# Mutating a helical minibinder against a carbohydrate-binding module

The target is a carbohydrate-binding module family 13 protein from Glomeromycetes, or possibly one domain of it.

Target sequence: MNGFPEGWFYIKSQTNNHVLEPHCLSVNSGARIVTSKQRFGFDADSQLWKYDNGYIVNKASGKVLDIEKGYIRTFHRTHLCQWDRKPLTEASNQQWTFLPGGFISPTAHKGYVIHLHGHFYRSKHDICQILLHQIKDEDGRKQTWYFEPEQSQPKILSPPIPKEYPEYFINSIKNHY

The binding site consists mostly of loops and mixes exposed hydrophobic side chains with polar and charged ones. The binder has 76 residues and three helices.

Starting binder: MSELVNALEEIYEEIVETFRDLLSEYVEEHGLSEEVARKIWREFMNSVSPLELAIAIAAGNEEKARRIRRDRRRRR

Here is the predicted structure of the unmutated complex.
Amino acid sequence: MNGFPEGWFYIKSQTNNHVLEPHCLSVNSGARIVTSKQRFGFDADSQLWKYDNGYIVNKASGKVLDIEKGYIRTFHRTHLCQWDRKPLTEASNQQWTFLPGGFISPTAHKGYVIHLHGHFYRSKHDICQILLHQIKDEDGRKQTWYFEPEQSQPKILSPPIPKEYPEYFINSIKNHY
Amino acid sequence: MSELVNALEEIYEEIVETFRDLLSEYVEEHGLSEEVARKIWREFMNSVSPLELAIAIAAGNEEKARRIRRDRRRRR
């Protein structure tokens, strides 16, 4: 229906499969949103989001995806951040719609979409800046996203124990700790 | 002023990245459990908030500074 998964999910770039998160894994208001390499361990909650009544909520911070104000006169190249959830009557800069073709757009301004910009040159971890941009045909991969629901962690980290795991597997984990 | 902000952001980024890399190494190679790592990470992120606050102050962003102060109190 709305195109977002239920529960927590990663928001992944079609360009490079990197995922949205607050810069420096910040849990504070005003932290800008960037893309980073996907993570699955103790530091993954900042990369997980849920869709709730038009808001996109960050798991680590509880803040919502927000269009930085003070420059709203044009939406072109406007930065995104996380911020306290506003009441719906005041939340037009925090309401999002998933559009056909893989675009994430402000509900009130569907000519603008979340756009992967250039790399953040200070970081050694291949972090890219995120901004709003008008839709452009030649920028489709930079402007299109897909979702990966949070599930049992891959075997490379400490995944949650699936409900269907047999008793001997559960006892094996207990015996090692 | 913008020179100071950039310098503080660079230091902040370096501290966060270095700590995360170290903690990841201990989980992967030294037997640190994900549960303990998550607790350490939470305490570290609380401890680094004053630097993020300092950056907001240097940038003259009083509303962001006020919000970070409130956020820190709520997290303790």

Every structure and outcome described here is computed, and none comes from experiment. Each candidate adds binder mutations to the template, the best design up to that point, and is compared with it.

## Candidate 1: R20I/W41F

R20I/W41F underperforms in silico by a wide margin. In helix 1, binder R20 forms a salt bridge with target D43. Isoleucine touches target L25 and F42 but cannot pair with the acid. In helix 2, the smaller F41 still meets L25 and F42 and also reaches D43. The lost charge pair is a plausible cause, although neither mutation is isolated.

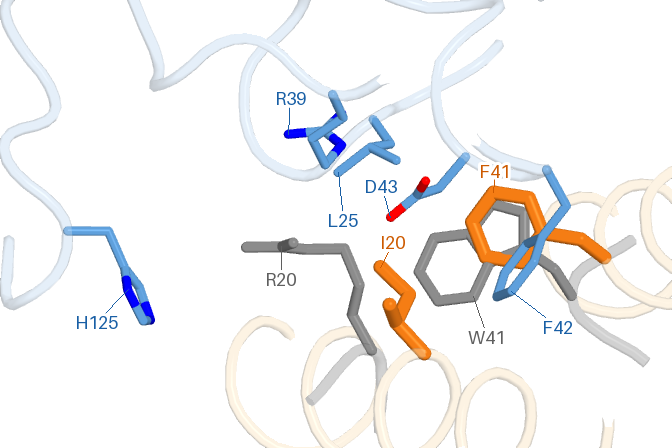
R20I/W41F near target L25, F42 and D43, with old side chains gray, new ones orange and target residues blue. Throughout, dashed lines are the polar contacts of just the one model drawn; some don't hold up in repeat predictions, and the text doesn't count them.

## Candidate 2: E34M/R67G

With E34M/R67G, the modelled interaction gets stronger. Methionine in helix 2 trades a hydrogen bond to the backbone of target F42 for packing against G41 and F42, which may suit this aromatic patch. Glycine in helix 3 gives up a salt bridge to target D84 and only grazes S29 and W83, so its contacts suggest no benefit. Both mutations enter the template.

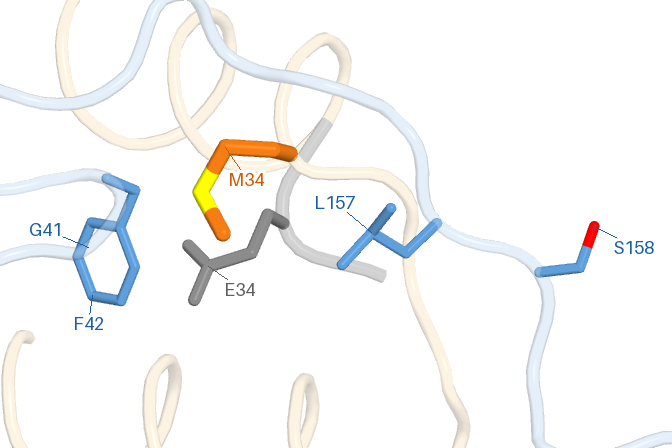
E34M beside target G41 and F42.

## Candidate 3: E13L/E52K/D71Q

E13L/E52K/D71Q is predicted to be very harmful, and the binder can no longer be placed reliably. In the template, binder E13 pairs with target R122, E52 hydrogen-bonds to target S26 and N28, and D71 engages target S29 and K63. Removing acids from all three helices probably disrupts these polar links, but the blame cannot be divided.

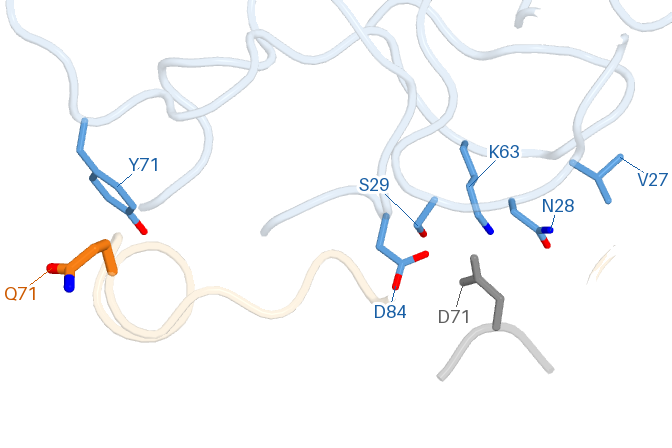
D71Q laid onto the template's pose, near target N28, S29 and K63.

## Candidate 4: E52N/R75Q

The modelled interaction gets much weaker with E52N/R75Q. Binder E52 hydrogen-bonds to target S26 and N28, whereas N52 hardly reaches them in this model. Near the binder's C terminus, glutamine loses the hydrogen bonds that R75 makes to N28 and the backbone of target V27. The binder shifts, perhaps because both changes loosen its hold on the same loop.

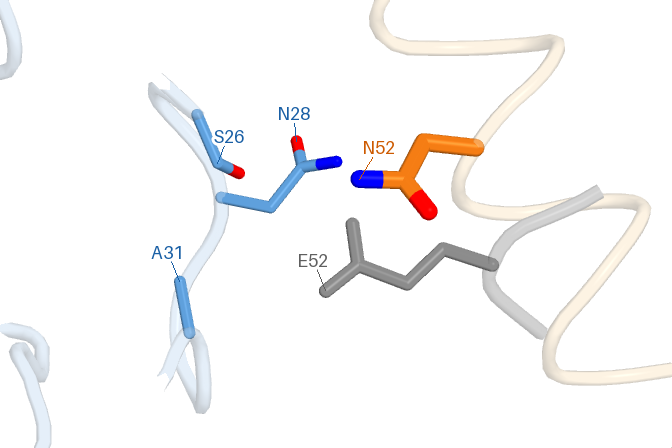
E52N near target S26 and N28.

## Candidate 5: W41A/D71Y

W41A/D71Y underperforms badly in silico. Alanine keeps contact with target F42 but loses the tryptophan's reach to L25. Tyrosine rests against target V27, replacing the aspartate's hydrogen bonds to S29 and its salt bridge to K63. Either the reduced hydrophobic surface or the missing acid could account for the result.

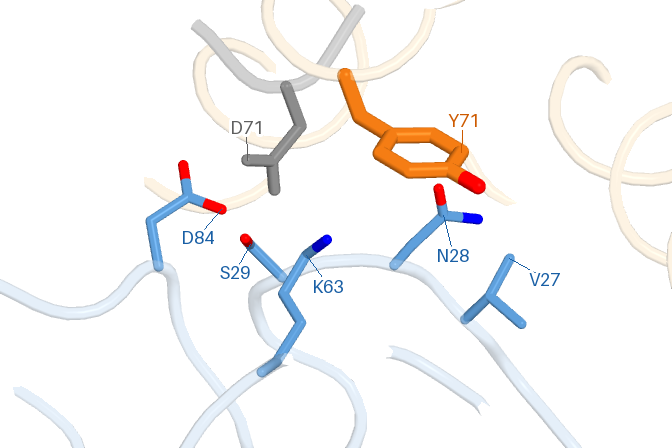
D71Y among target V27, S29 and K63.

## Candidate 6: Y12E/D21L/R70K

Y12E/D21L/R70K is predicted to be harmful. Binder position 12 still touches target C24, and position 21 has no lasting contact before or after. K70 keeps the positive charge but loses the salt bridge to target D84, possibly because lysine has less reach than arginine. The binder moves, bringing helix 1 against target F169 and I173 at the expense of contacts with R122 and F42.

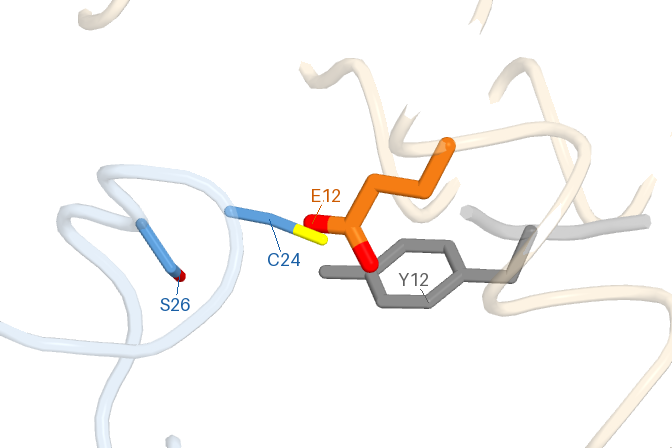
Y12E near target C24 and S26.

## Candidate 7: N6E/N46L

N6E/N46L outperforms the template in silico. The new glutamate in helix 1 brushes target R122, where a negative charge could be favorable, while position 46 in helix 2 only skims target V27 as either residue. Binder E10 and E13 lose packing against R122, so the contacts do not explain the gain well. Both mutations are carried forward.

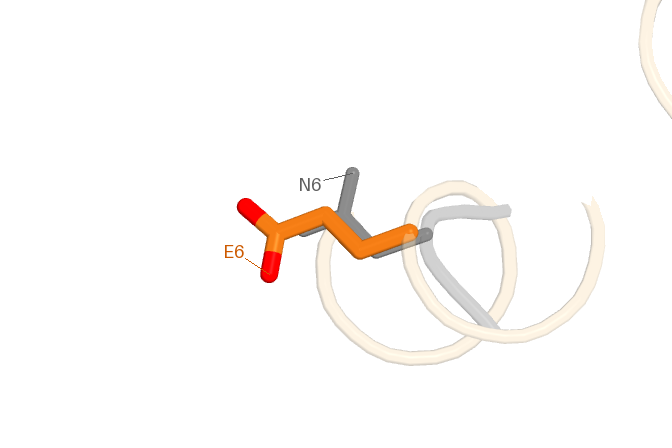
N6E, with no target residue close enough to be drawn.

## Candidate 8: E29F/K64N

For E29F/K64N, the modelled interaction is far weaker. Binder position 29 makes no persistent contact as either residue, while the shorter N64 in helix 3 loses the lysine's contact with target G30. The binder shifts and its contacts around target N28 rearrange, suggesting that K64 may help seat it on this loop.

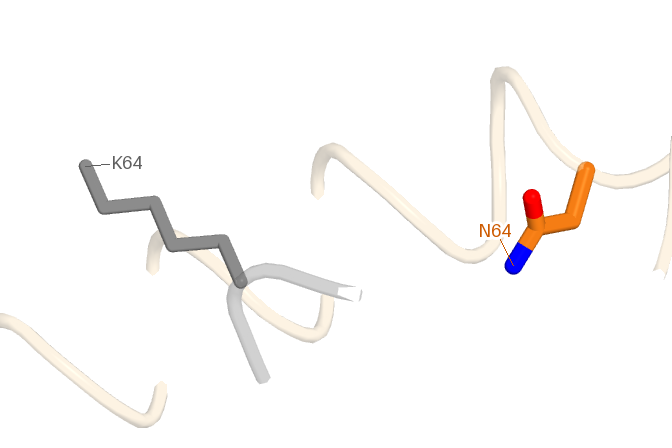
K64N, with the old binder laid onto the new pose and no target residue close enough to be drawn.

## Candidate 9: M45R/E52D/E63N

M45R/E52D/E63N is predicted to do severe harm and yields no dependable binding arrangement. Arginine introduces a charge where binder M45 lies against the hydrophobic target L25. Aspartate shortens the side chain that bonds to target S26 and N28, and N63 replaces a glutamate resting on target W83. The mismatch with L25 is one possible explanation among these.

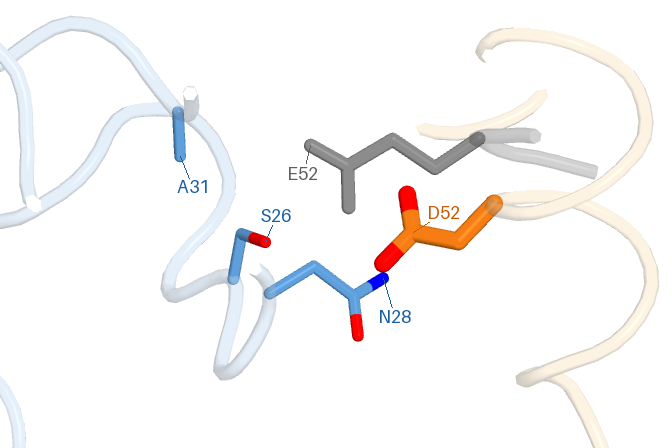
E52D laid onto the template's pose, near target S26 and N28.

## Candidate 10: V27L/K64R/G67W

V27L/K64R/G67W falls far below the template in silico. Binder L27 keeps the contact with target F42, R64 adds a hydrogen bond to the backbone of target S29, and W67 meets target W83. However, binder E63 loses W83, and helix 1 loses contacts with target H23 and C24. The larger side chains may gain local contacts at the cost of the overall fit.

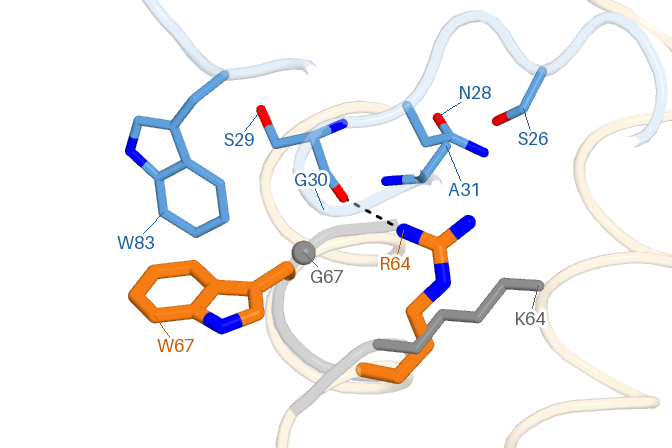
K64R/G67W near target S29, G30 and W83, with the old binder laid onto the new pose.

## Candidate 11: E6F/E63L

The modelled interaction weakens with E6F/E63L. Binder F6 remains at the fringe of target R122 but lacks a complementary charge. L63 keeps the contact with target W83 and adds target E68. The pose shifts, and binder E52 and I68 lose packing against target N28, which may outweigh any hydrophobic gain.

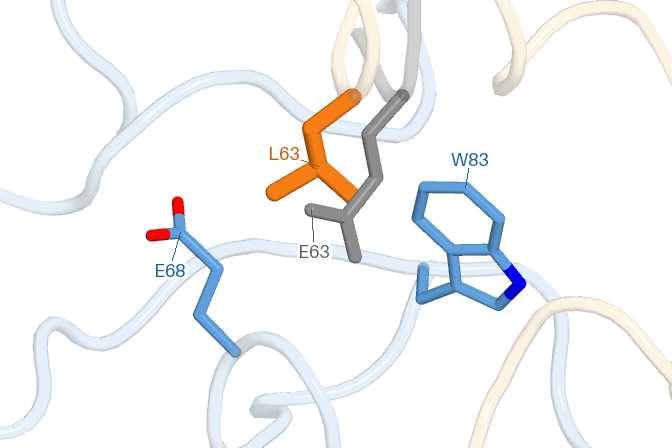
E63L near target E68 and W83, with the old binder laid onto the new pose.

## Candidate 12: S24I/S49E

S24I/S49E underperforms in silico. Isoleucine in helix 1 touches target F42, as the serine does. In helix 2, binder S49 hydrogen-bonds to target N28, but the longer, charged glutamate makes only glancing contact. Binder R75 also loses its bond to the backbone of target V27, so a poorer fit to this loop seems the likelier cause.

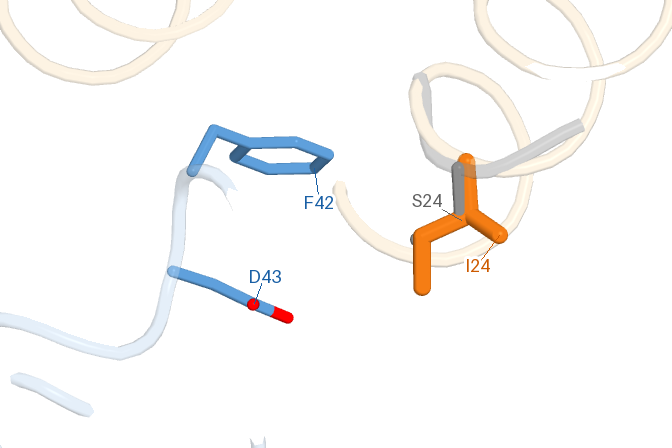
S24I beside target F42 and D43.

## Candidate 13: E10D/Y12R/E52N

E10D/Y12R/E52N is predicted to be helpful. Binder D10 forms a salt bridge with target R122, which E10 scarcely reaches, and R12 retains the contact with target C24. Binder E13 leaves target H23 and C24 for a hydrogen bond to S123. N52 bonds to target S26 and N28 here, unlike in candidate 4, so asparagine can serve when its context allows, here with binder R75 retained. The new salt bridge may drive the gain, though it is not isolated. All three mutations join the template.

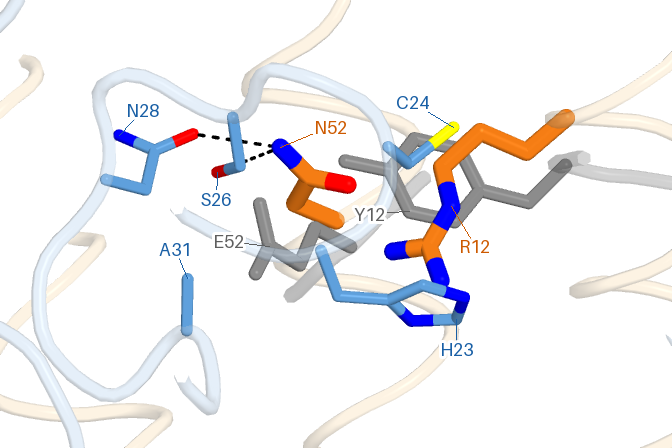
E52N and Y12R near target C24, S26 and N28.

## Candidate 14: M45L/R70K

Under M45L/R70K, the modelled interaction gets much weaker, and the binder's position becomes uncertain. Both changes are chemically conservative, but branched leucine may fit target L25 less well than flexible methionine. Lysine may again miss the salt bridge that binder R70 makes to target D84, as in candidate 6.

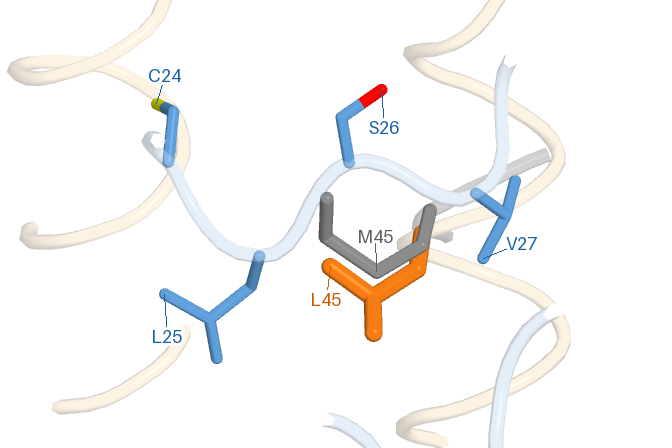
M45L laid onto the template's pose, near target L25.

## Candidate 15: L46N/N61D

L46N/N61D is predicted to be harmless, with no clear gain. Binder position 46 stays at the edge of target V27, and loop position 61 has no consistent contact. Binder R42 loses a hydrogen bond to the backbone of target A60 at little apparent cost. The neutral reversal hints that N46L contributes little to candidate 7. The template is unchanged.

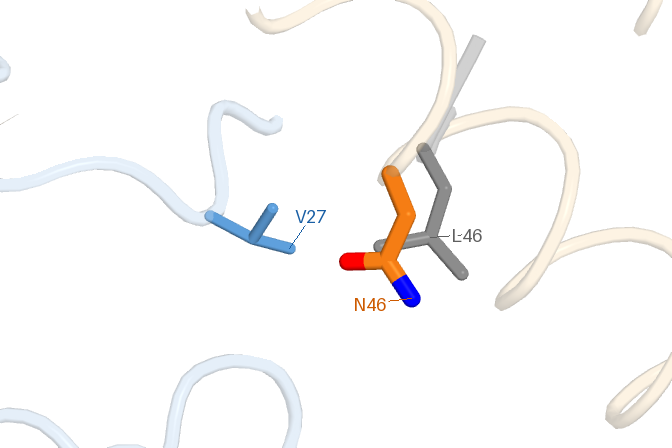
L46N beside target V27.

## Candidate 16: E17K/M34K/A37K

E17K/M34K/A37K strongly underperforms in silico. Binder K17 touches target H125 without the glutamate's hydrogen bond. K34 loses the methionine's contacts with target G41 and F42, while K37 puts a charged side chain against F42, and binder V27 loses that ring. Lysines probably suit this hydrophobic patch poorly, though the change at H125 may also matter.

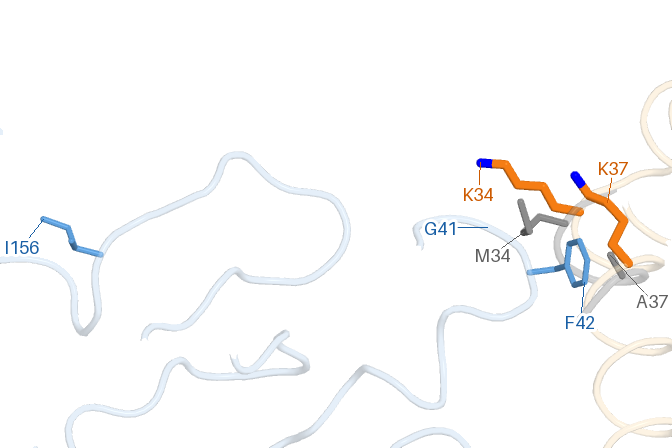
M34K/A37K near target G41 and F42.

## Candidate 17: S33D/R38K

S33D/R38K leaves the modelled interaction about the same. Binder loop position 33 stays clear of the target. K38 keeps the contact with target F42 and gains a salt bridge to D45, but it also approaches target K59, so attraction and repulsion may cancel. Neither mutation is retained.

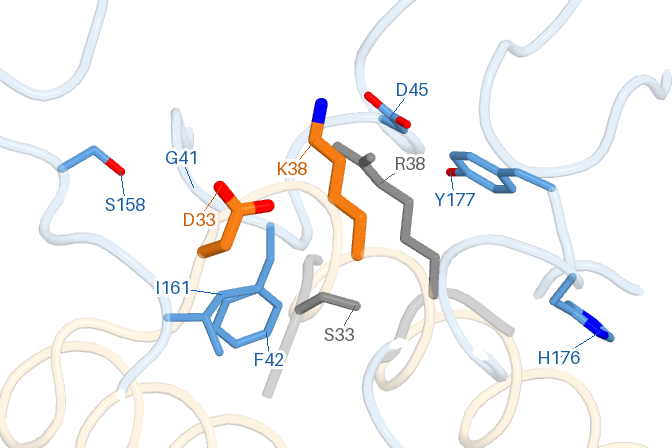
R38K/S33D, with target G41, F42 and D45.

## The final design

Candidate 13 is the best design overall. It carries N6E/E10D/Y12R/E34M/N46L/E52N/R67G, far outperforms the starting binder in silico and has a confidently predicted interface.

Final binder: MSELVEALEDIREEIVETFRDLLSEYVEEHGLSMEVARKIWREFMLSVSPLNLAIAIAAGNEEKARGIRRDRRRRR

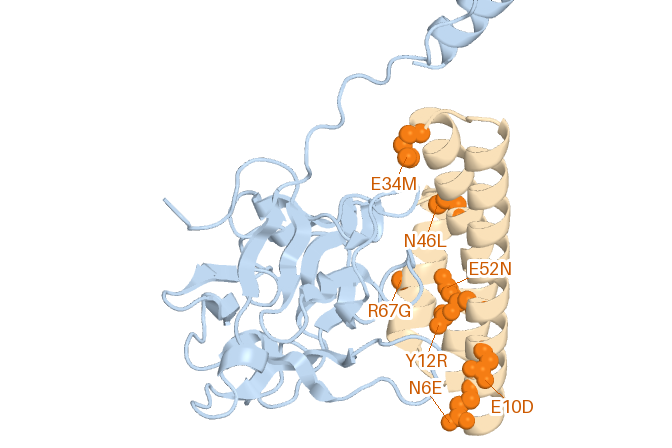
The final complex, with the target pale blue, the binder pale orange and side chains that differ from the start as orange spheres.

## What the predictions favor

Because every candidate combines mutations, preferences at single positions are inferences. The predictions favor hydrophobic cover for target L25 and F42, supplied by binder L23, V27, M34, A37, W41 and M45, with binder R20 pairing with target D43 alongside. They favor acids at binder positions 6, 9, 10, 13, 14 and 17, facing the largely basic target stretch from R122 to H125.

The target loop from S26 to G30 appears to need well-placed hydrogen-bonding partners: serine at binder position 49, asparagine or glutamate at 52, lysine at 64 and aspartate at 71. In helix 3, binder D71 also pairs with target K63, R70 pairs with target D84, and E63 rests on target W83.

The predictions argue against charges at binder positions 34, 37 and 45, smaller residues at 41, added bulk at 49 or across 64 and 67, and removal of D71 or R75. Even conservative swaps such as M45L and R70K appear risky, whereas binder positions 33, 38, 46 and 61 seem to tolerate the changes tried.